# Nanobody variants against a bacterial ribonuclease P protein

The target is the protein component of ribonuclease P from *Shouchella clausii*, the enzyme that trims the 5′ ends of precursor tRNAs. The nanobody's site spans an N-terminal helix, neighbouring strands and adjoining loops.

Target sequence: MKKEQRIKKNREFSAVFKKGSSMANRQFVLYVLPKEGQDRLRLGLSVSKRVGNAVCRNRIKRLVRAAFHELEGQLRPDCDYVVIARNPARDLSFKEVRSSLEHVMKKAKVLAPLYGNRKKDS

Starting nanobody: QVQLVESGGALVQPGGSLRLSCAASGFVSDIGSMRWYRQAPGKEREWVAAIVLHIDKKTYEDSVKGRFTISRDDARNTVYLQMNSLKPEDTAVYYCAASLDRSFAYGGNFEAYLHWGQGTQVTVSS

Modelled complex:
Amino acid sequence: MKKEQRIKKNREFSAVFKKGSSMANRQFVLYVLPKEGQDRLRLGLSVSKRVGNAVCRNRIKRLVRAAFHELEGQLRPDCDYVVIARNPARDLSFKEVRSSLEHVMKKAKVLAPLYGNRKKDS
Amino acid sequence: QVQLVESGGALVQPGGSLRLSCAASGFVSDIGSMRWYRQAPGKEREWVAAIVLHIDKKTYEDSVKGRFTISRDDARNTVYLQMNSLKPEDTAVYYCAASLDRSFAYGGNFEAYLHWGQGTQVTVSS
């Protein structure tokens, strides 16, 4: 996932929390803010200190970014996303992180069913 | 269902302080964030502050930063708004609102999906 796709500024996080809707499962909370005219999704990450030490939290952030990178073609590109990792996410494998994120993304209706033949507009 | 009850609104002098409370009851386990809004006479309701409960993340409207503080008491399912250095411009009905992690404003007005309290009047006047 590219650096310009990362939400870093506190003001951008605040906008997502202010107006974004959230959907939770046991491991993650997904905030979604529609952004009219945005061509590519952006991702912000927050991991509770209760999840673990800095090494553990950085590992979870890396796994979430990797899952978003793999799923990007199936996600609404005109949204800002913020993922909050909850305590049960602590020891998940990559496969489990991806599966849990897919679950919450489907609930939030931001994951398109795989339309492998979906026409491109350009 | 989630029910929200605000309290603590009063008449105060400019420069004074006031603490608002918002007690949540009912199905509170689904609450993801608690928020404060206000509506001055003849104006649209505006966002004031929010707390994202999962990570204790607090955010504020620019005009209240440094003067207002949102906080929580999980044991009582209560959120507070501490308002310091009050100005006449802060005069409004203050509303508590809750966003549920199962209520999703996919293509609609986000505020329509919030659960609202009844409001409490704050008046800042000399």

All structures and outcomes here are computed predictions, untested in the laboratory. Numbering is sequential along each chain, with no antibody scheme, and every edit is in the binder.

## H54→E

H54, in CDR2, rests against target V29 and I84. Glutamate here is predicted to stabilize the complex greatly, and the mutant becomes the current lead. E54 stays against target I84, hydrogen-bonds to S48 and forms a salt bridge with R86. Pairing with that positive charge probably explains much of the gain.

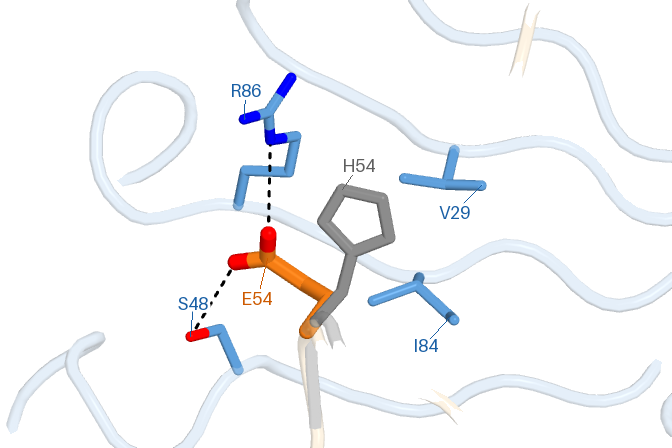
H54→E, with the old side chain in gray, the new one in orange and target V29, S48, I84 and R86 in blue. Here and below, any dashes link polar atoms that lie close in one sampled model; only those that persist from model to model count as bonds in the text.

## D101→L/R102→D/A105→P/F110→I

In CDR3, D101 hydrogen-bonds to target S22 and A24, R102 touches target M23, the A105 backbone bonds to target S21, and F110 covers target K19 through S21. Together, the edits are predicted to destabilize the complex and are dropped.

L101 meets target A24 and V29, and D102 pairs with target K107, but P105 has no lasting contact and I110 only grazes the surface. Proline's lack of an amide hydrogen and the missing aromatic ring may both contribute.

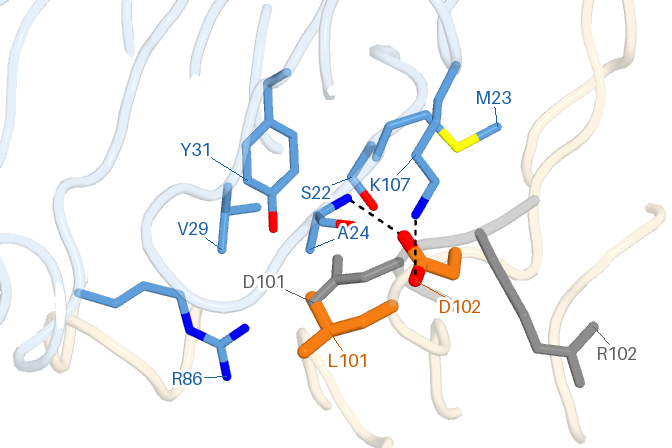
D101→L and R102→D beside target S22, M23, A24, V29 and K107.

## S33→Q/S99→R/D101→L/Y106→L

S33 in CDR1 and S99 in CDR3 scarcely reach target Y31 and S22, respectively. D101 bonds to target S22 and A24, while Y106 lies against target K109. This mutant is predicted to stabilize the complex, and all its edits join the current lead.

Q33 hydrogen-bonds to target Y31 and the F17 backbone, and R99 to target S22 and the F17 and G20 backbones. L101 touches target V29, and L106 target P34. Longer polar side chains plausibly reach groups the serines could not, although this mutant isolates no single edit.

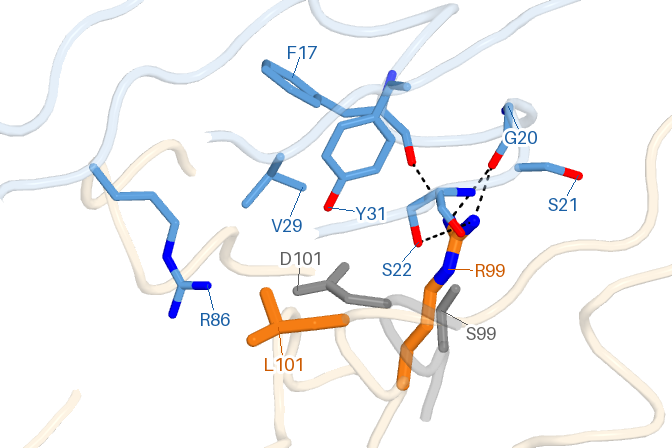
D101→L and S99→R among target F17, G20, S22, V29 and Y31.

## R35→E

R35, in CDR1, hydrogen-bonds to the backbones of target F17 and K18. Reversing its charge is predicted to destabilize the complex, so arginine stays. E35 finds no consistent partner, probably because glutamate cannot donate hydrogen bonds to the carbonyls near this helix's end.

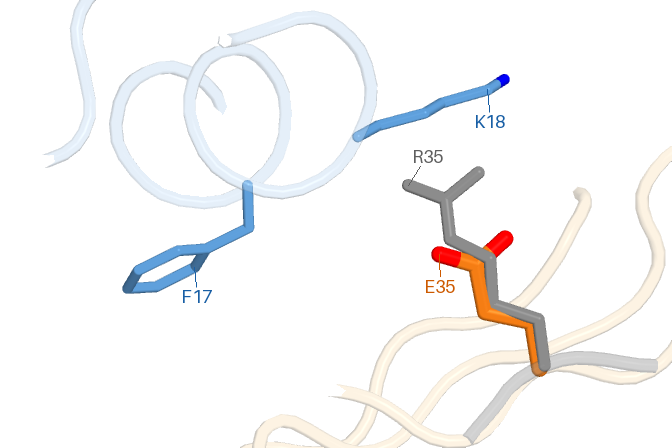
R35→E next to target F17 and K18.

## E54→L/R102→D

E54 engages target S48, I84 and R86, while R102 touches target M23 near the like-charged K107. Predicted stability is essentially unchanged, and the current lead stands. L54 lies against target I84 and R86 without the salt bridge, whereas D102 gains one with target K107 and bonds to the A24 backbone. A loss and a gain may cancel, or both edits may matter little.

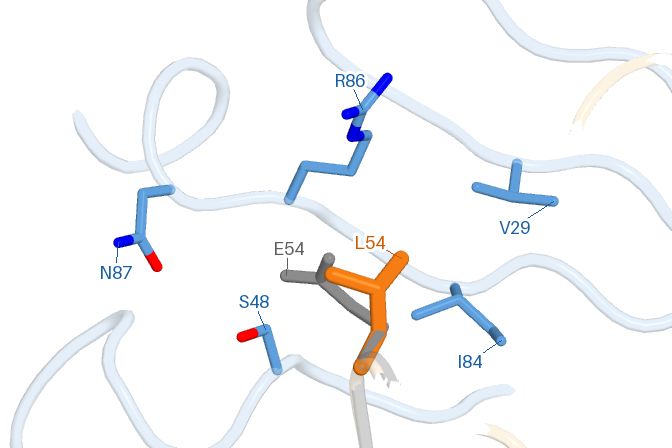
E54→L with target V29, S48, I84 and R86.

## L101→K

L101 touches target V29 and bonds through its backbone to target S22. Lysine is predicted to destabilize the complex and is not kept. K101 retains the backbone bond but sits against target R86, which loses its salt bridge to binder E54. Placing another positive charge there likely disturbs that pairing.

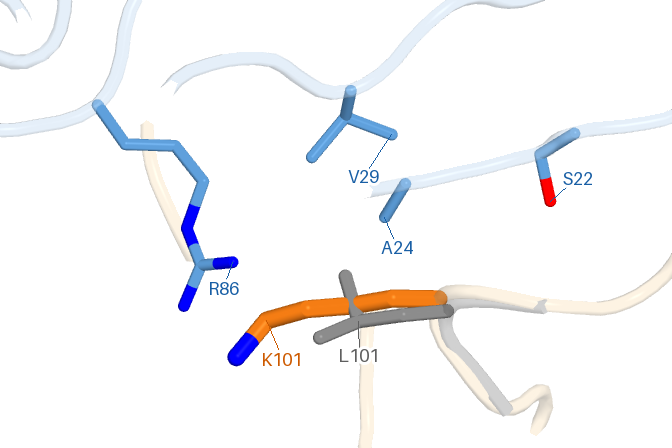
L101→K near target S22, A24, V29 and R86.

## R99→L

R99 hydrogen-bonds to target F17, G20 and S22. With leucine in its place, the prediction is a destabilized complex, and arginine is retained. L99 makes no sustained contact with the target. This single edit suggests that arginine's reach and hydrogen-bond donors matter here.

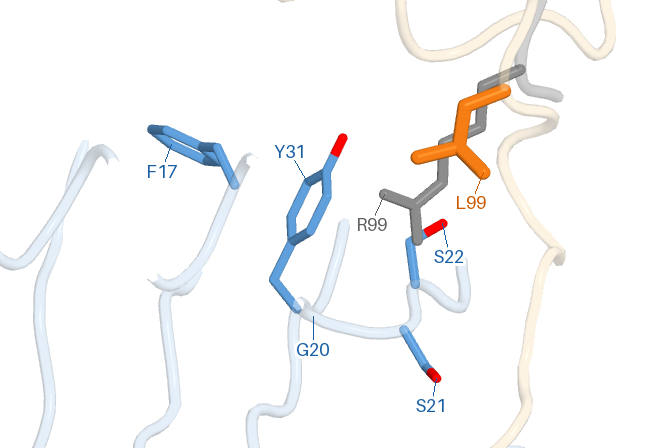
R99→L facing target F17, G20, S22 and Y31.

## I55→V/R102→Y/F104→M/A105→N

I55 sits against target F17, S46 and I84, and R102 against target M23. F104 spreads across target S21 through M23, V32 and A108, and the A105 backbone bonds to target S21. The combination is predicted to destabilize the complex, leaving the current lead in place.

Y102 and N105 add hydrogen bonds to the target backbone, but V55 loses target F17 and M104 keeps only target M23. Reduced hydrophobic packing may outweigh the added bonds, though the edits cannot be separated.

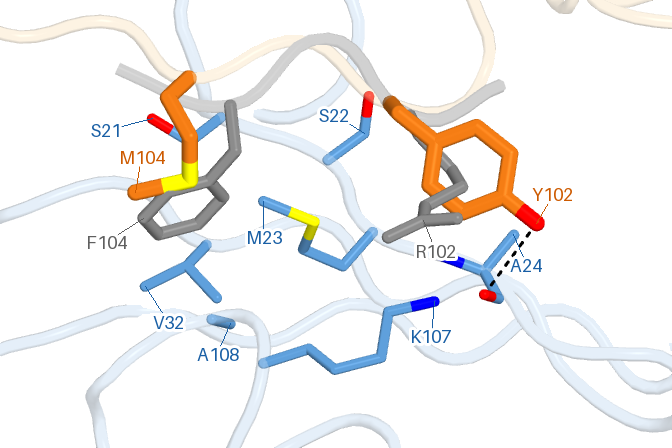
F104→M and R102→Y with target M23, A24, V32, K107 and A108.

## R102→M/L106→V

R102 lies on target M23 near K107, while L106 touches target P34 and bonds through its backbone to target S21. The mutant is predicted to neither stabilize nor destabilize the complex appreciably and is set aside. M102 contacts target M23 and A24 without the charge repulsion, and V106 loses regular contact. Both positions seem tolerant, unless opposing effects balance.

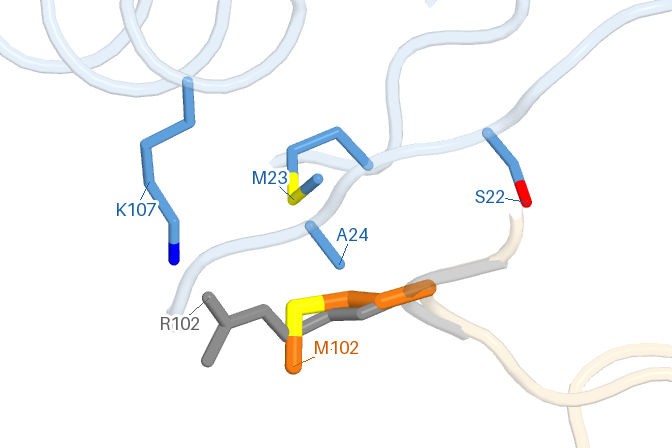
R102→M alongside target S22, M23, A24 and K107.

## S103→A

S103 hydrogen-bonds to target S22 through its backbone. Alanine leaves predicted stability about the same, and serine stays. A103 makes the same bonds, which suggests that the hydroxyl contributes little.

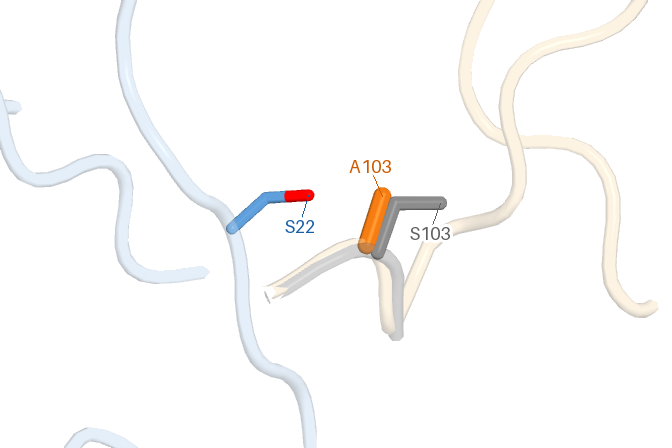
S103→A beside target S22.

## I55→H/F110→D

I55 contacts target F17, S46 and I84, and F110 leans on target K18 and K19. These edits are predicted to destabilize the complex severely, and neither is carried forward.

H55 hydrogen-bonds to target S46 but leaves F17, while D110 merely brushes target K18 despite their opposite charges. Binder R35 also loses its bond to target K18. Lost nonpolar coverage of the helix is a likely cause, with each edit's share unknown.

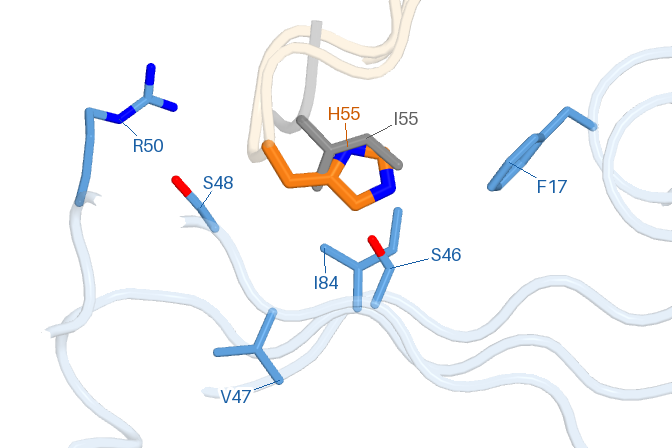
I55→H among target F17, S46, S48, R50 and I84.

## E54→L/K57→F

E54 bonds to target S48, touches I84 and pairs with R86. K57, also in CDR2, hydrogen-bonds to target N10 and touches F17. The pair of edits is predicted to stabilize the complex, making this mutant the current lead.

F57 lies along the target helix against N10, F13, S14 and F17. L54 gives up the salt bridge but touches target I84 and bonds through its backbone to target S48. The ring's broad packing may drive the gain, since E54→L earlier appeared in a neutral mutant, but neither edit is tested alone.

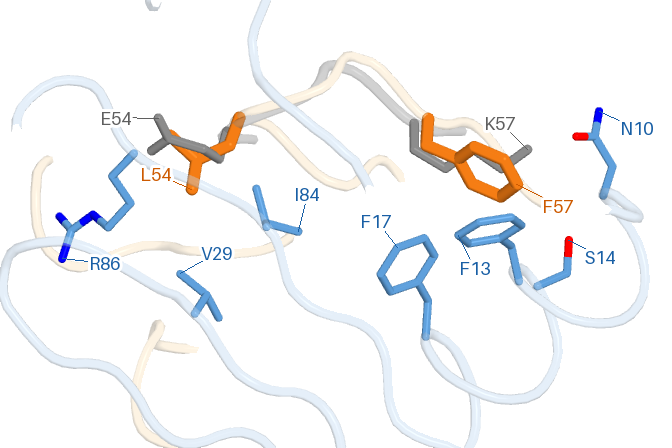
E54→L and K57→F with target N10, F13, S14, F17, I84 and R86.

## S103→A on the L54/F57 background

In the current lead, the S103 backbone still bonds to target S22. Again, little change in stability is predicted, and the edit is not adopted. A103 preserves those bonds, consistent with a role played mainly by the backbone.

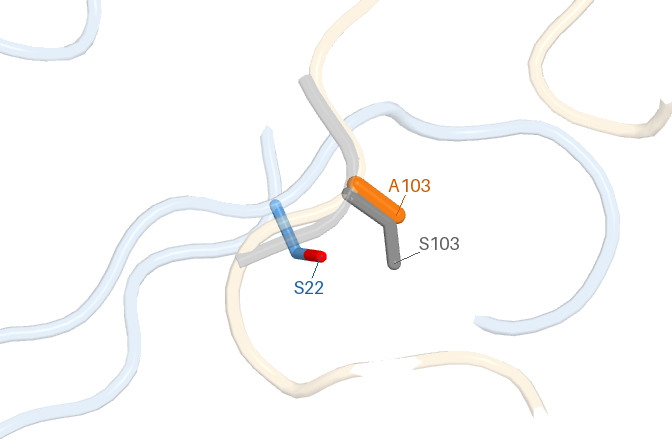
S103→A next to target S22.

## R99→T/L101→W

R99 bonds to target F17, G20 and S22, and the L101 backbone to target S22. A large destabilization of the complex is predicted, so the current lead is unchanged.

T99 has no steady partner, and W101 touches target V29 without the backbone bond. Binder S103 also loses its backbone pairing with target S22. Removing arginine probably contributes, as with R99→L, and the bulky tryptophan may shift the loop.

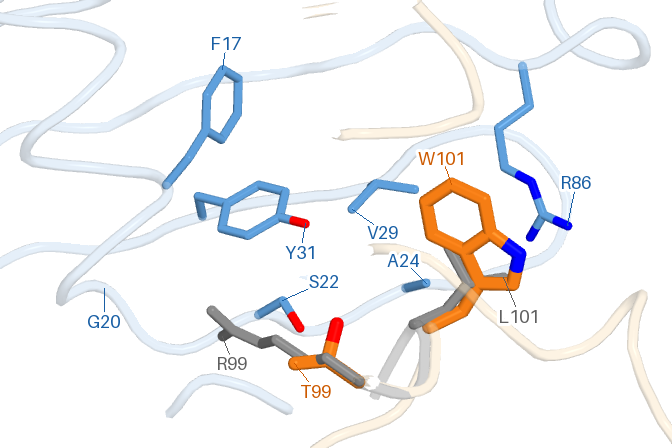
L101→W and R99→T with target F17, G20, S22, V29 and R86.

## The resulting design and what the target favors

The best design overall carries S33→Q/H54→L/K57→F/S99→R/D101→L/Y106→L. These edits are predicted to stabilize the complex greatly relative to the start, and the interface is modelled with confidence.

Final nanobody: QVQLVESGGALVQPGGSLRLSCAASGFVSDIGQMRWYRQAPGKEREWVAAIVLLIDFKTYEDSVKGRFTISRDDARNTVYLQMNSLKPEDTAVYYCAARLLRSFALGGNFEAYLHWGQGTQVTVSS

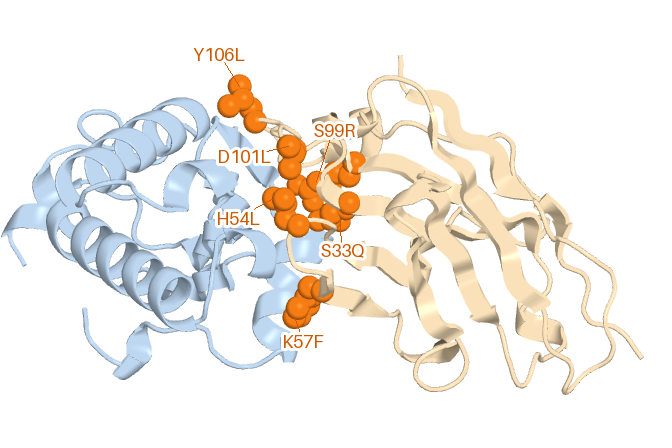
The whole final complex, with the target in pale blue, the binder in pale orange and side chains that differ from the start as orange spheres.

The predictions favor long hydrogen-bond donors aimed at the target backbone around F17, K18 and G20. Binder R35 and R99 have the clearest support, each from a single edit, and Q33 joins the same network.

They also favor nonpolar coverage, though that evidence comes from combined edits. Binder I55 and aromatic F57 meet target F17, binder F104 covers target M23 and A108, and binder F110 lies over target K18 through G20. The CDR3 backbone pairs with target S22, with serine or alanine equally suitable at binder position 103. Position 54 can carry glutamate to pair with target R86, or leucine alongside binder F57, while binder positions 102 and 106 appear more permissive.

The predictions argue against removing the arginines at binder positions 35 and 99, or placing lysine at 101 beside target R86, at least with binder E54 present. They also disfavor combinations that make binder positions 55, 104 and 110 smaller or polar.